Side-chain swaps in a nanobody against a bacterial DUF4160 domain-containing protein

Target, a DUF4160 domain-containing protein or one domain of it: MRKKVRGYILQFTSADHGGRHIHVYRDNHELGVFDLEQGPIRGLDEVWSTELREVIEGFIKELNERGFFRT

Starting nanobody (VHH): QVQLVESGGGLVQPRGSLRLSCAASGFTSSIYLMSWYRQAPGKEREMVSTINRNGRPINYSDSVKGRFTISRDNAKNTVYLHMNSLKPEDTAVYYCNALSYYDGPWGQGTQVTVSS

Computed backbone of the complex, before any changes:
Amino acid sequence: MRKKVRGYILQFTSADHGGRHIHVYRDNHELGVFDLEQGPIRGLDEVWSTELREVIEGFIKELNERGFFRT
Amino acid sequence: QVQLVESGGGLVQPRGSLRLSCAASGFTSSIYLMSWYRQAPGKEREMVSTINRNGRPINYSDSVKGRFTISRDNAKNTVYLHMNSLKPEDTAVYYCNALSYYDGPWGQGTQVTVSS
């Protein structure tokens, strides 16, 4: 699932045994990853902000509404 | 639902210390991040610090870095803000907030006042 929000591009990836990740892009480069277990990693933690929190929260709620977290 | 209750605020002298607590209850497994915010009179609410569900601190605001420490006790579903070297500028209502796939709950807040 991929979406553009407030100038960020968010892409959810789900692996059978890897982490479930939201890849975050801006201005044609990856800012980092939001891991559903660890939170912001791979650089996203270094730029973490209220804006990114709001954007990620909205995306997580949408993933939940679409059933991506059912098990 | 998730509920959050802050505690531990009070009046303290400059260079003093306080520990704030944020106790979470309800569906706490839905929480990905816990954050402390603060709001001084006439100012916007600002992010102070964030911790992940494993207890790893994510960030601190520049104004508190080196003085405040965020920590988590997973057995108690409680997040702490250890505040040292307090300044009058730290006077504010401190709130905790959860990033969750339920509606993002806010606590009631706890007042911290650092005398001048």

The site comprised a target strand and loop segment from Phe34 to Ile41, helical positions including Asp45, Arg53, Glu57, Ile60 and Asn64, and loop residues such as Trp48 and Phe69. All structures and binding outcomes were computational estimates, and none was measured. Numbering ran sequentially along each chain, following no antibody scheme, and both chains began with an arginine at 53. Each variant was made from and compared with the incumbent, the best design so far, and its swaps were carried forward only where stated.

The sequence containing Tyr101→Leu/Gly104→Ser was predicted to bind more loosely. In CDR3, Tyr101 had lain against target Ile60, Asn64 and Phe69, whereas the smaller leucine reached only Phe69. Ser104 added a hydrogen bond to target Glu57, but binder Ala98 and Leu99 lost their contacts with target Arg53.

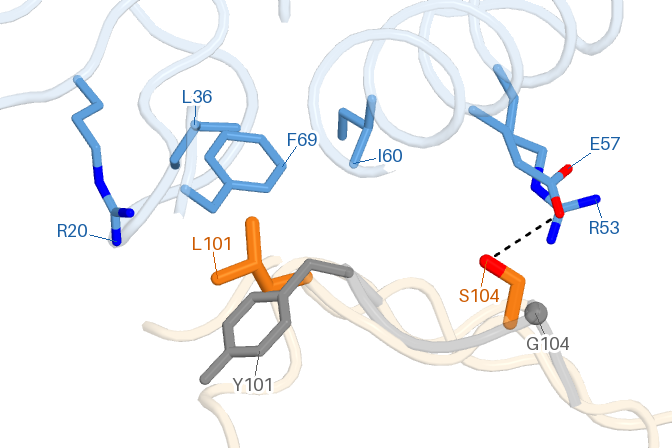
Tyr101→Leu/Gly104→Ser near target Glu57, Ile60 and Phe69, with the old binder laid onto the new pose, old side chains in gray, new ones in orange and target residues in blue. In every panel, a dashed line is a polar contact in that particular model; a bond that most other predictions lack is treated as absent in the text.

Against the incumbent, Tyr32→Ala/Tyr102→Asp was computed to be worse. Alanine in CDR1 kept target Phe34 but gave up Leu36 and Ile60, probably leaving hydrophobic surface uncovered. Binder position 102 only grazed the target before and after.

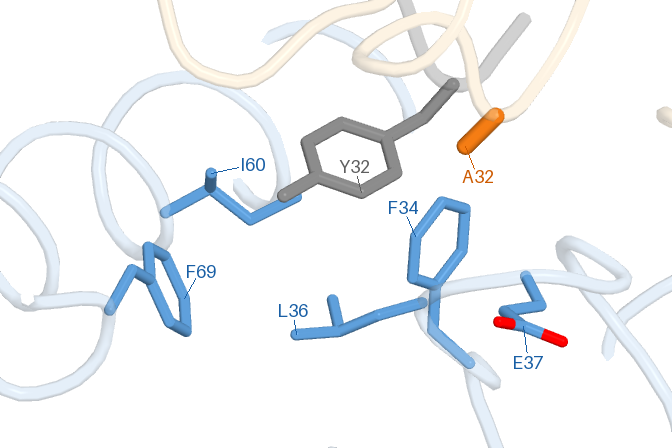
Tyr32→Ala beside target Phe34, Leu36 and Ile60.

The model suggested that Arg56→Trp/Leu99→Trp left affinity far lower than before. No reliable pose emerged. Arg56 in CDR2 had formed a salt bridge with target Asp45, and Leu99 in CDR3 had rested against target Arg53 and Glu57, so lost charge pairing or crowding could have been responsible.

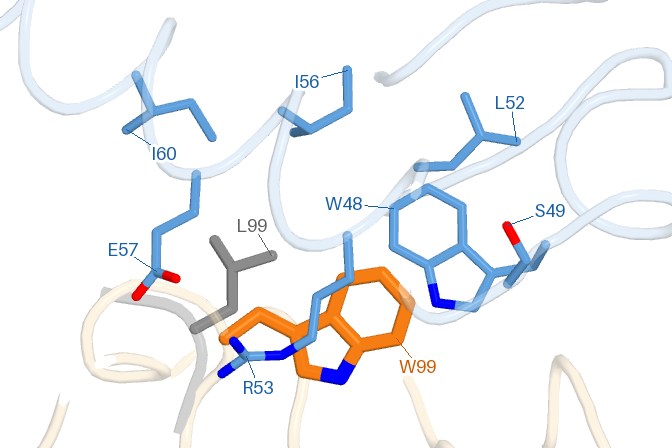
Leu99→Trp laid onto the earlier design's pose, near target Trp48, Arg53 and Glu57.

Tyr32→Leu/Asn97→Asp/Tyr101→Leu left the binder's predicted hold tighter, and this variant became the incumbent. Leu32 still covered target Phe34 and Leu36, Leu101 kept target Phe69, and Asp97 in CDR3 turned a hydrogen bond with target Arg53 into a salt bridge. Framework Met47 and CDR2 Thr50 gained contact with target Trp48, although binder Asp103 lost its salt bridge to target Lys61. Closer packing around the tryptophan may have helped, but no single swap could be credited.

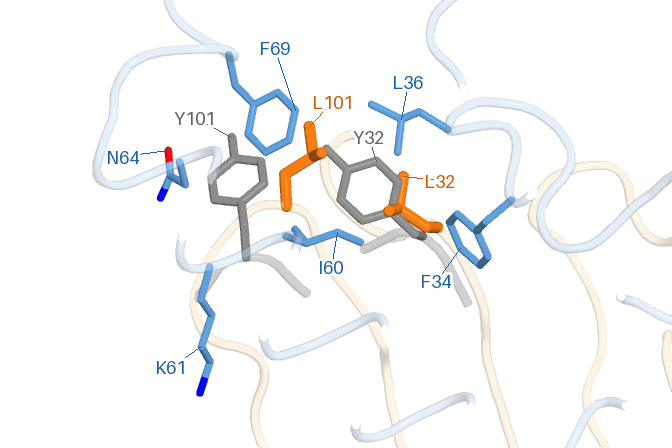
Tyr32→Leu/Tyr101→Leu near target Phe34, Leu36, Ile60 and Phe69.

The sequence containing Leu32→Ile/Thr50→Phe/Asn52→Gln was predicted to bind far more loosely. Ile32 kept the leucine's partners, Phe50 reached beyond target Trp48 to Pro40 and Asp45, and the hydrogen bond from CDR2 position 52 moved from the backbone of target Gln38 to that of Pro40. The pose shifted and binder Leu33 lost target Phe34, suggesting that extra bulk in CDR2 had displaced the binder.

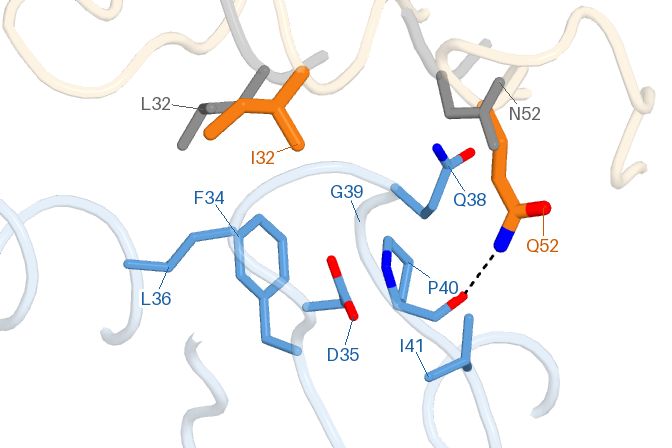
Leu32→Ile/Asn52→Gln near target Phe34, Leu36, Gln38 and Pro40.

Relative to the incumbent, Asn52→His/Asn59→Val was modelled as far worse. Histidine preserved the contacts with target Gln38, while valine, which has no polar side-chain group, lost the hydrogen bond from CDR2 to the backbone of target Trp48. These modest changes did not fully explain so large a decline.

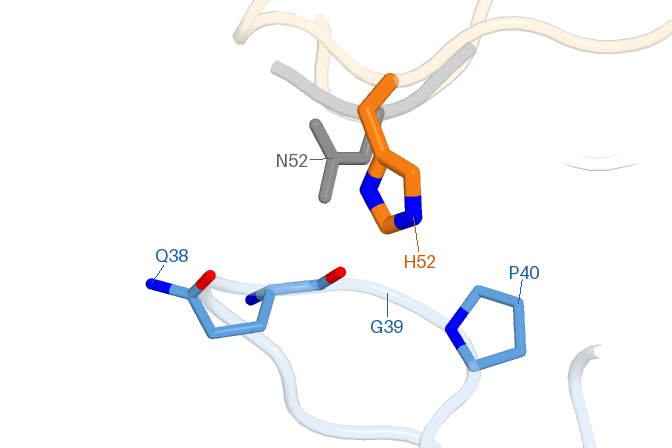
Asn52→His beside target Gln38, Gly39 and Pro40.

The model put affinity higher with Thr28→Ile/Gly104→Ser, and both swaps were carried forward. Neither position 28 in CDR1 nor position 104 touched the target consistently, before or after, and binder Asn59 lost its hydrogen bond to target Trp48. The contacts did not account for the gain.

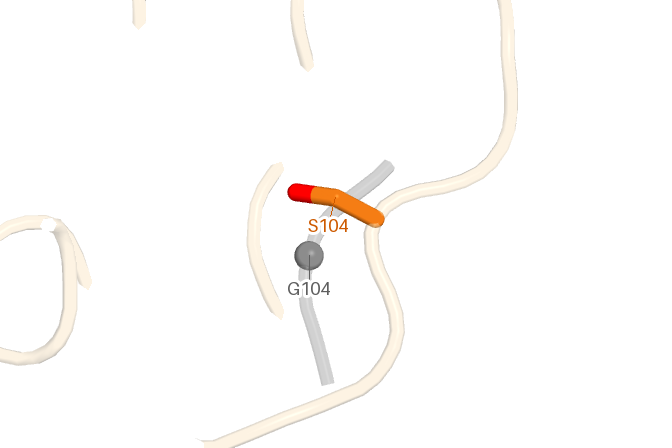
Gly104→Ser, with no target residue near enough to be drawn.

Leu33→Tyr/Asn59→Lys left the expected hold far looser, and the binder could not be placed with confidence. Leu33 in CDR1 had sat among target Phe34, Pro40 and Trp48, a nonpolar cluster that may have lacked room for tyrosine. Asn59 had made only marginal contact, though a cost from lysine could not be excluded.

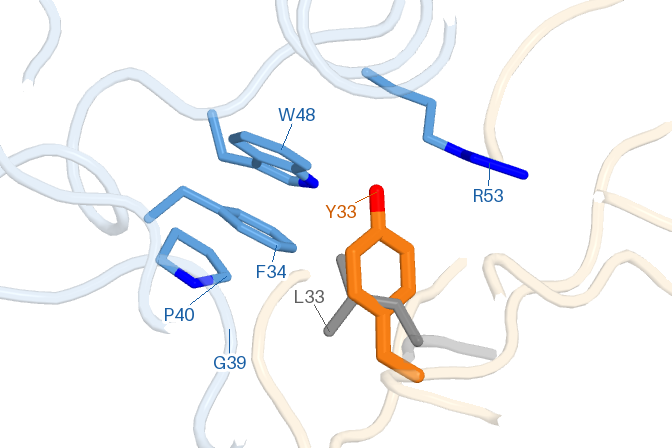
Leu33→Tyr among target Phe34, Pro40 and Trp48.

The sequence containing Thr50→Glu/Leu99→Trp/Leu101→Met was predicted to bind much more weakly, and its pose was uncertain. Thr50 had touched target Trp48, Leu99 target Phe34, Arg53 and Glu57, and Leu101 target Phe69. A charge beside the target's tryptophan and a large ring at 99 were both plausible liabilities.

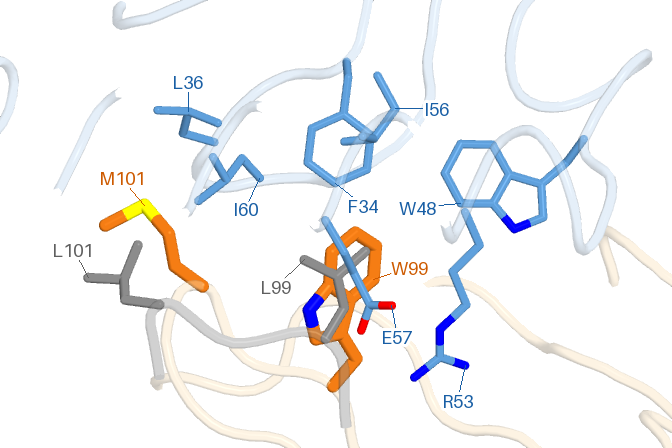
Leu99→Trp/Leu101→Met near target Phe34, Arg53, Glu57 and Ile60.

Compared with the incumbent, Leu33→Val/Leu99→Tyr/Leu101→Phe was computed to be far worse. Without a dependable pose, new contacts could not be assigned. The leucines had together covered target Phe34, Trp48 and Phe69, and since their replacements were also largely hydrophobic, shape probably mattered too.

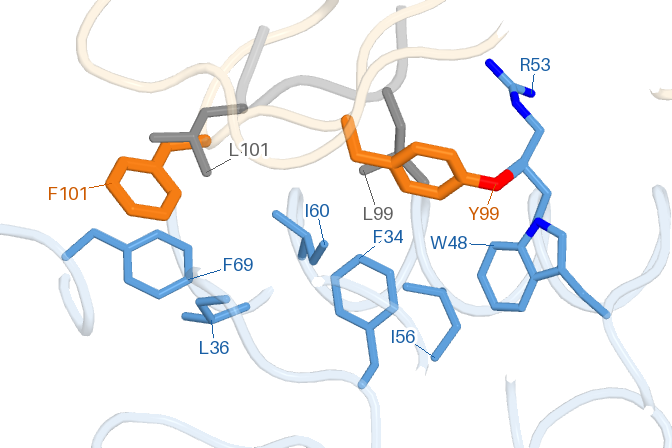
Leu99→Tyr/Leu101→Phe near target Phe34, Trp48, Arg53 and Phe69.

The model suggested that Asp97→Asn/Ser100→Thr raised affinity, making this variant the incumbent. The restored Asn97 traded the salt bridge with target Arg53 for a hydrogen bond, and binder Ser104 gained a hydrogen bond to the same arginine. Thr100, like the serine, only brushed target Ile60, and binder Thr50 drew back from target Trp48. Neutral partners thus appeared sufficient for the arginine, although the swaps were not tested separately.

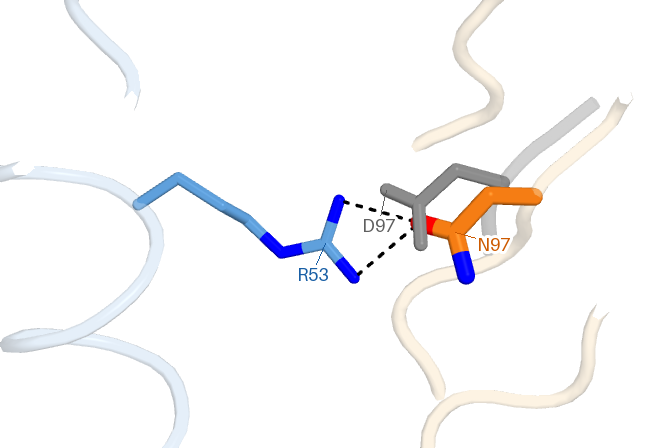
Asp97→Asn beside target Arg53.

Leu33→His/Leu99→Tyr/Leu101→Gln greatly loosened the predicted hold, and no trustworthy pose was found. Each swap introduced a polar group where leucine had met an aromatic target residue, Phe34 for positions 33 and 99 and Phe69 for 101. Burying such groups without partners was probably costly.

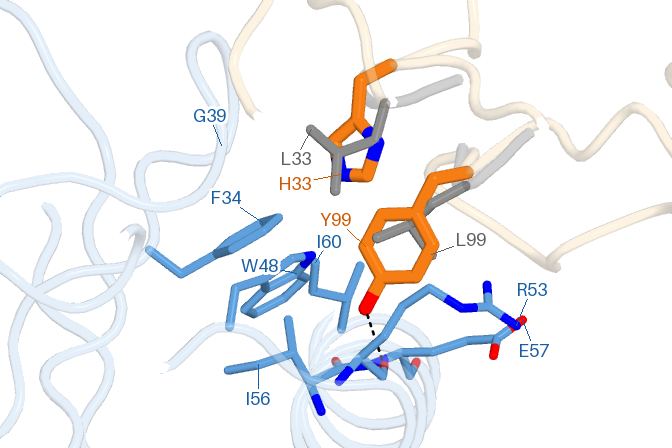
Leu33→His/Leu99→Tyr near target Phe34, Trp48 and Arg53.

The sequence containing Arg53→Lys/Leu101→Ile was predicted to bind about as tightly as the incumbent, which was retained. In CDR2, lysine preserved the salt bridge that binder Arg53 had made with target Glu37, and isoleucine still met target Phe69. Both positions seemed to tolerate a chemically similar side chain.

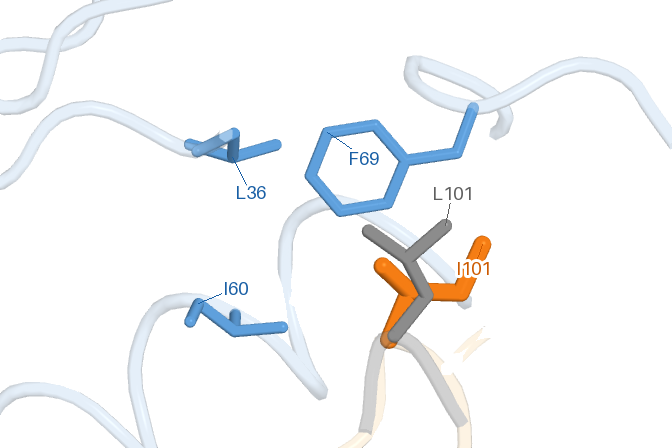
Leu101→Ile near target Leu36, Ile60 and Phe69.

Set against the incumbent, Leu99→Glu/Leu101→Ala was modelled as far worse and yielded no reliable pose. Glutamate would have brought a negative charge close to target Phe34 and the like-charged Glu57, while alanine was probably too short to reach target Phe69.

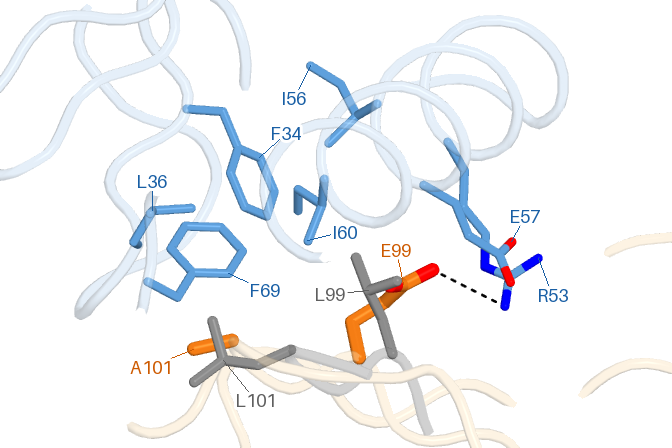
Leu99→Glu/Leu101→Ala near target Phe34, Glu57 and Phe69.

The model put affinity lower with Tyr102→Thr/Ser104→Phe. Tyr102 had rested on target Asn64, which threonine scarcely reached. Phe104 lay against target Glu57 but gave up the serine's hydrogen bond to target Arg53, and the new packing apparently did not offset these losses.

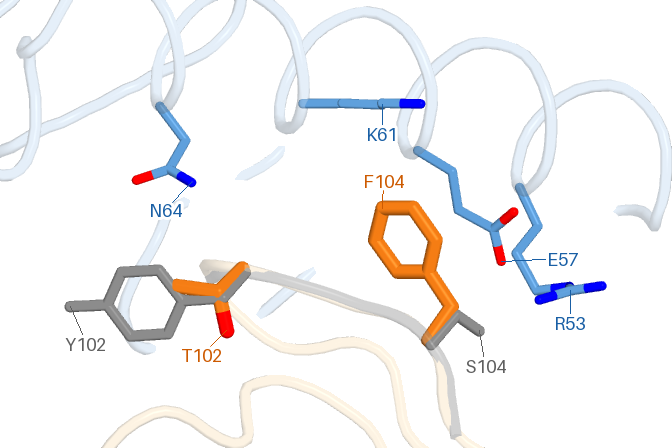
Tyr102→Thr/Ser104→Phe near target Arg53, Glu57 and Asn64.

Thr50→Phe/Asn52→His/Leu99→Val left the computed hold far looser. Phe50 met target Trp48 and His52 kept the hydrogen bond to the backbone of target Gln38, but the shorter Val99 retained only target Arg53, losing Phe34 and Glu57. Binder Leu33 also lost target Phe34, as it had in the earlier Phe50 variant, so uncovering that ring may have contributed.

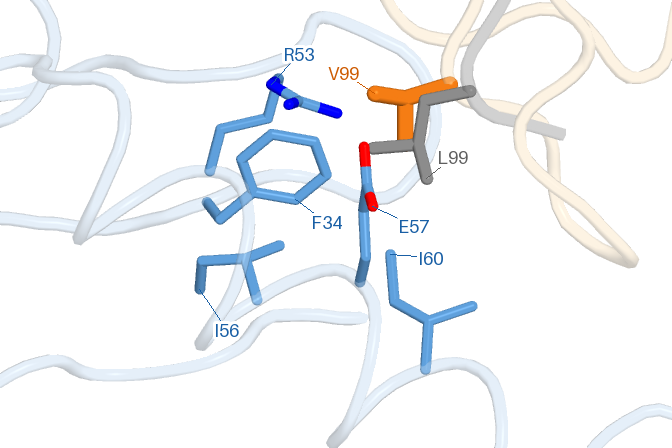
Leu99→Val near target Phe34, Arg53 and Glu57.

The sequence containing Asn52→Asp/Thr100→Pro/Ser104→Ala was predicted to bind far more loosely and could not be confidently positioned. Aspartate lacked the amide that had probably donated a hydrogen bond to the backbone of target Gln38, and alanine lacked the hydroxyl that had engaged target Arg53. Proline may also have distorted CDR3.

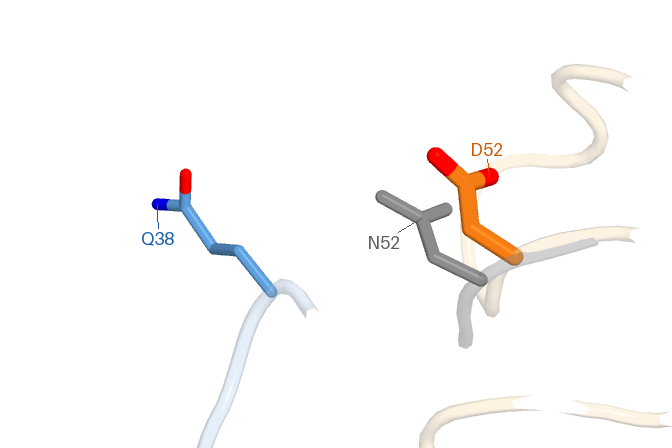
Asn52→Asp beside target Gln38.

Arg53→Asn/Ile58→Leu was computed to be roughly equivalent to the incumbent and was not adopted. Binder Asn53 replaced the salt bridge to target Glu37 with a hydrogen bond to its backbone, and Leu58 in CDR2 kept target Pro40, Asp45 and Trp48. Binder Asn52 switched its hydrogen bond from the backbone of target Gln38 to that of Pro40. The salt bridge appeared dispensable in this setting.

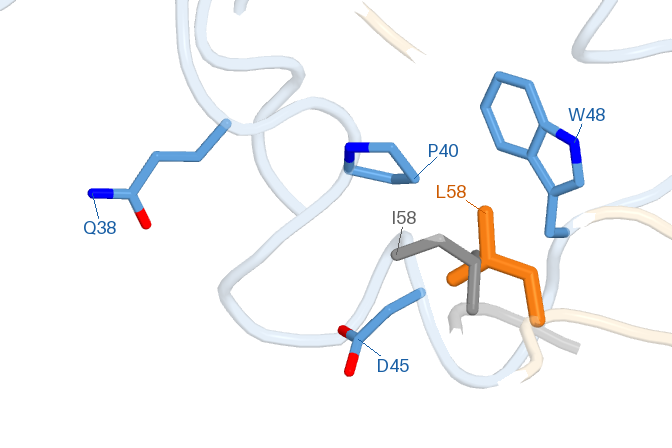
Ile58→Leu near target Pro40, Asp45 and Trp48.

The best design overall was the incumbent established by Asp97→Asn/Ser100→Thr. It differed from the start by Thr28→Ile/Tyr32→Leu/Ser100→Thr/Tyr101→Leu/Gly104→Ser and was predicted to bind far better, with a confidently modelled interface.

Final nanobody: QVQLVESGGGLVQPRGSLRLSCAASGFISSILLMSWYRQAPGKEREMVSTINRNGRPINYSDSVKGRFTISRDNAKNTVYLHMNSLKPEDTAVYYCNALTLYDSPWGQGTQVTVSS

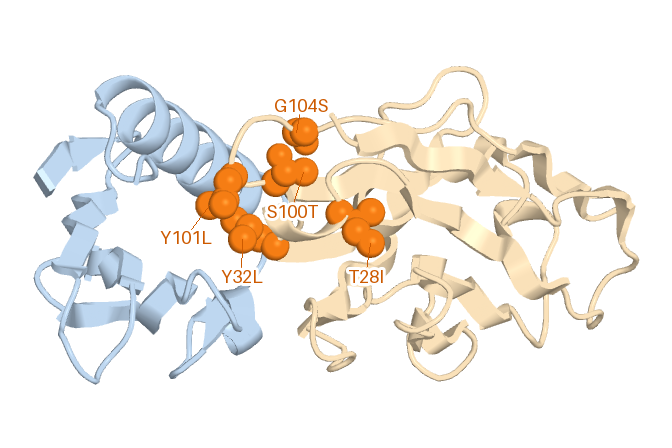
The whole final complex, with the target in pale blue, the binder in pale orange and side chains that differ from the start as orange spheres.

The predictions favored medium-sized aliphatic side chains over the target's hydrophobic surface. Binder Leu33, against target Phe34, Pro40 and Trp48, and binder Leu99, against target Phe34, Arg53 and Glu57, appeared central: every variant that changed either fared far worse, although always alongside other swaps. Around them, binder Leu32 covered target Leu36 and binder Met47 met target Trp48, while either leucine or isoleucine served at 58, by target Pro40 and Trp48, and at 101, by target Phe69.

Among polar contacts, the predictions favored binder Asn52 against the target backbone near Gln38, and Asn97 and Ser104 as hydrogen-bond partners for target Arg53, while binder position 53 accepted arginine, lysine or asparagine. They disfavored variants with aromatic, polar or shorter residues at binder positions 33 and 99, phenylalanine or glutamate at 50, any tested replacement of Asn52, or alanine at 32 or 101.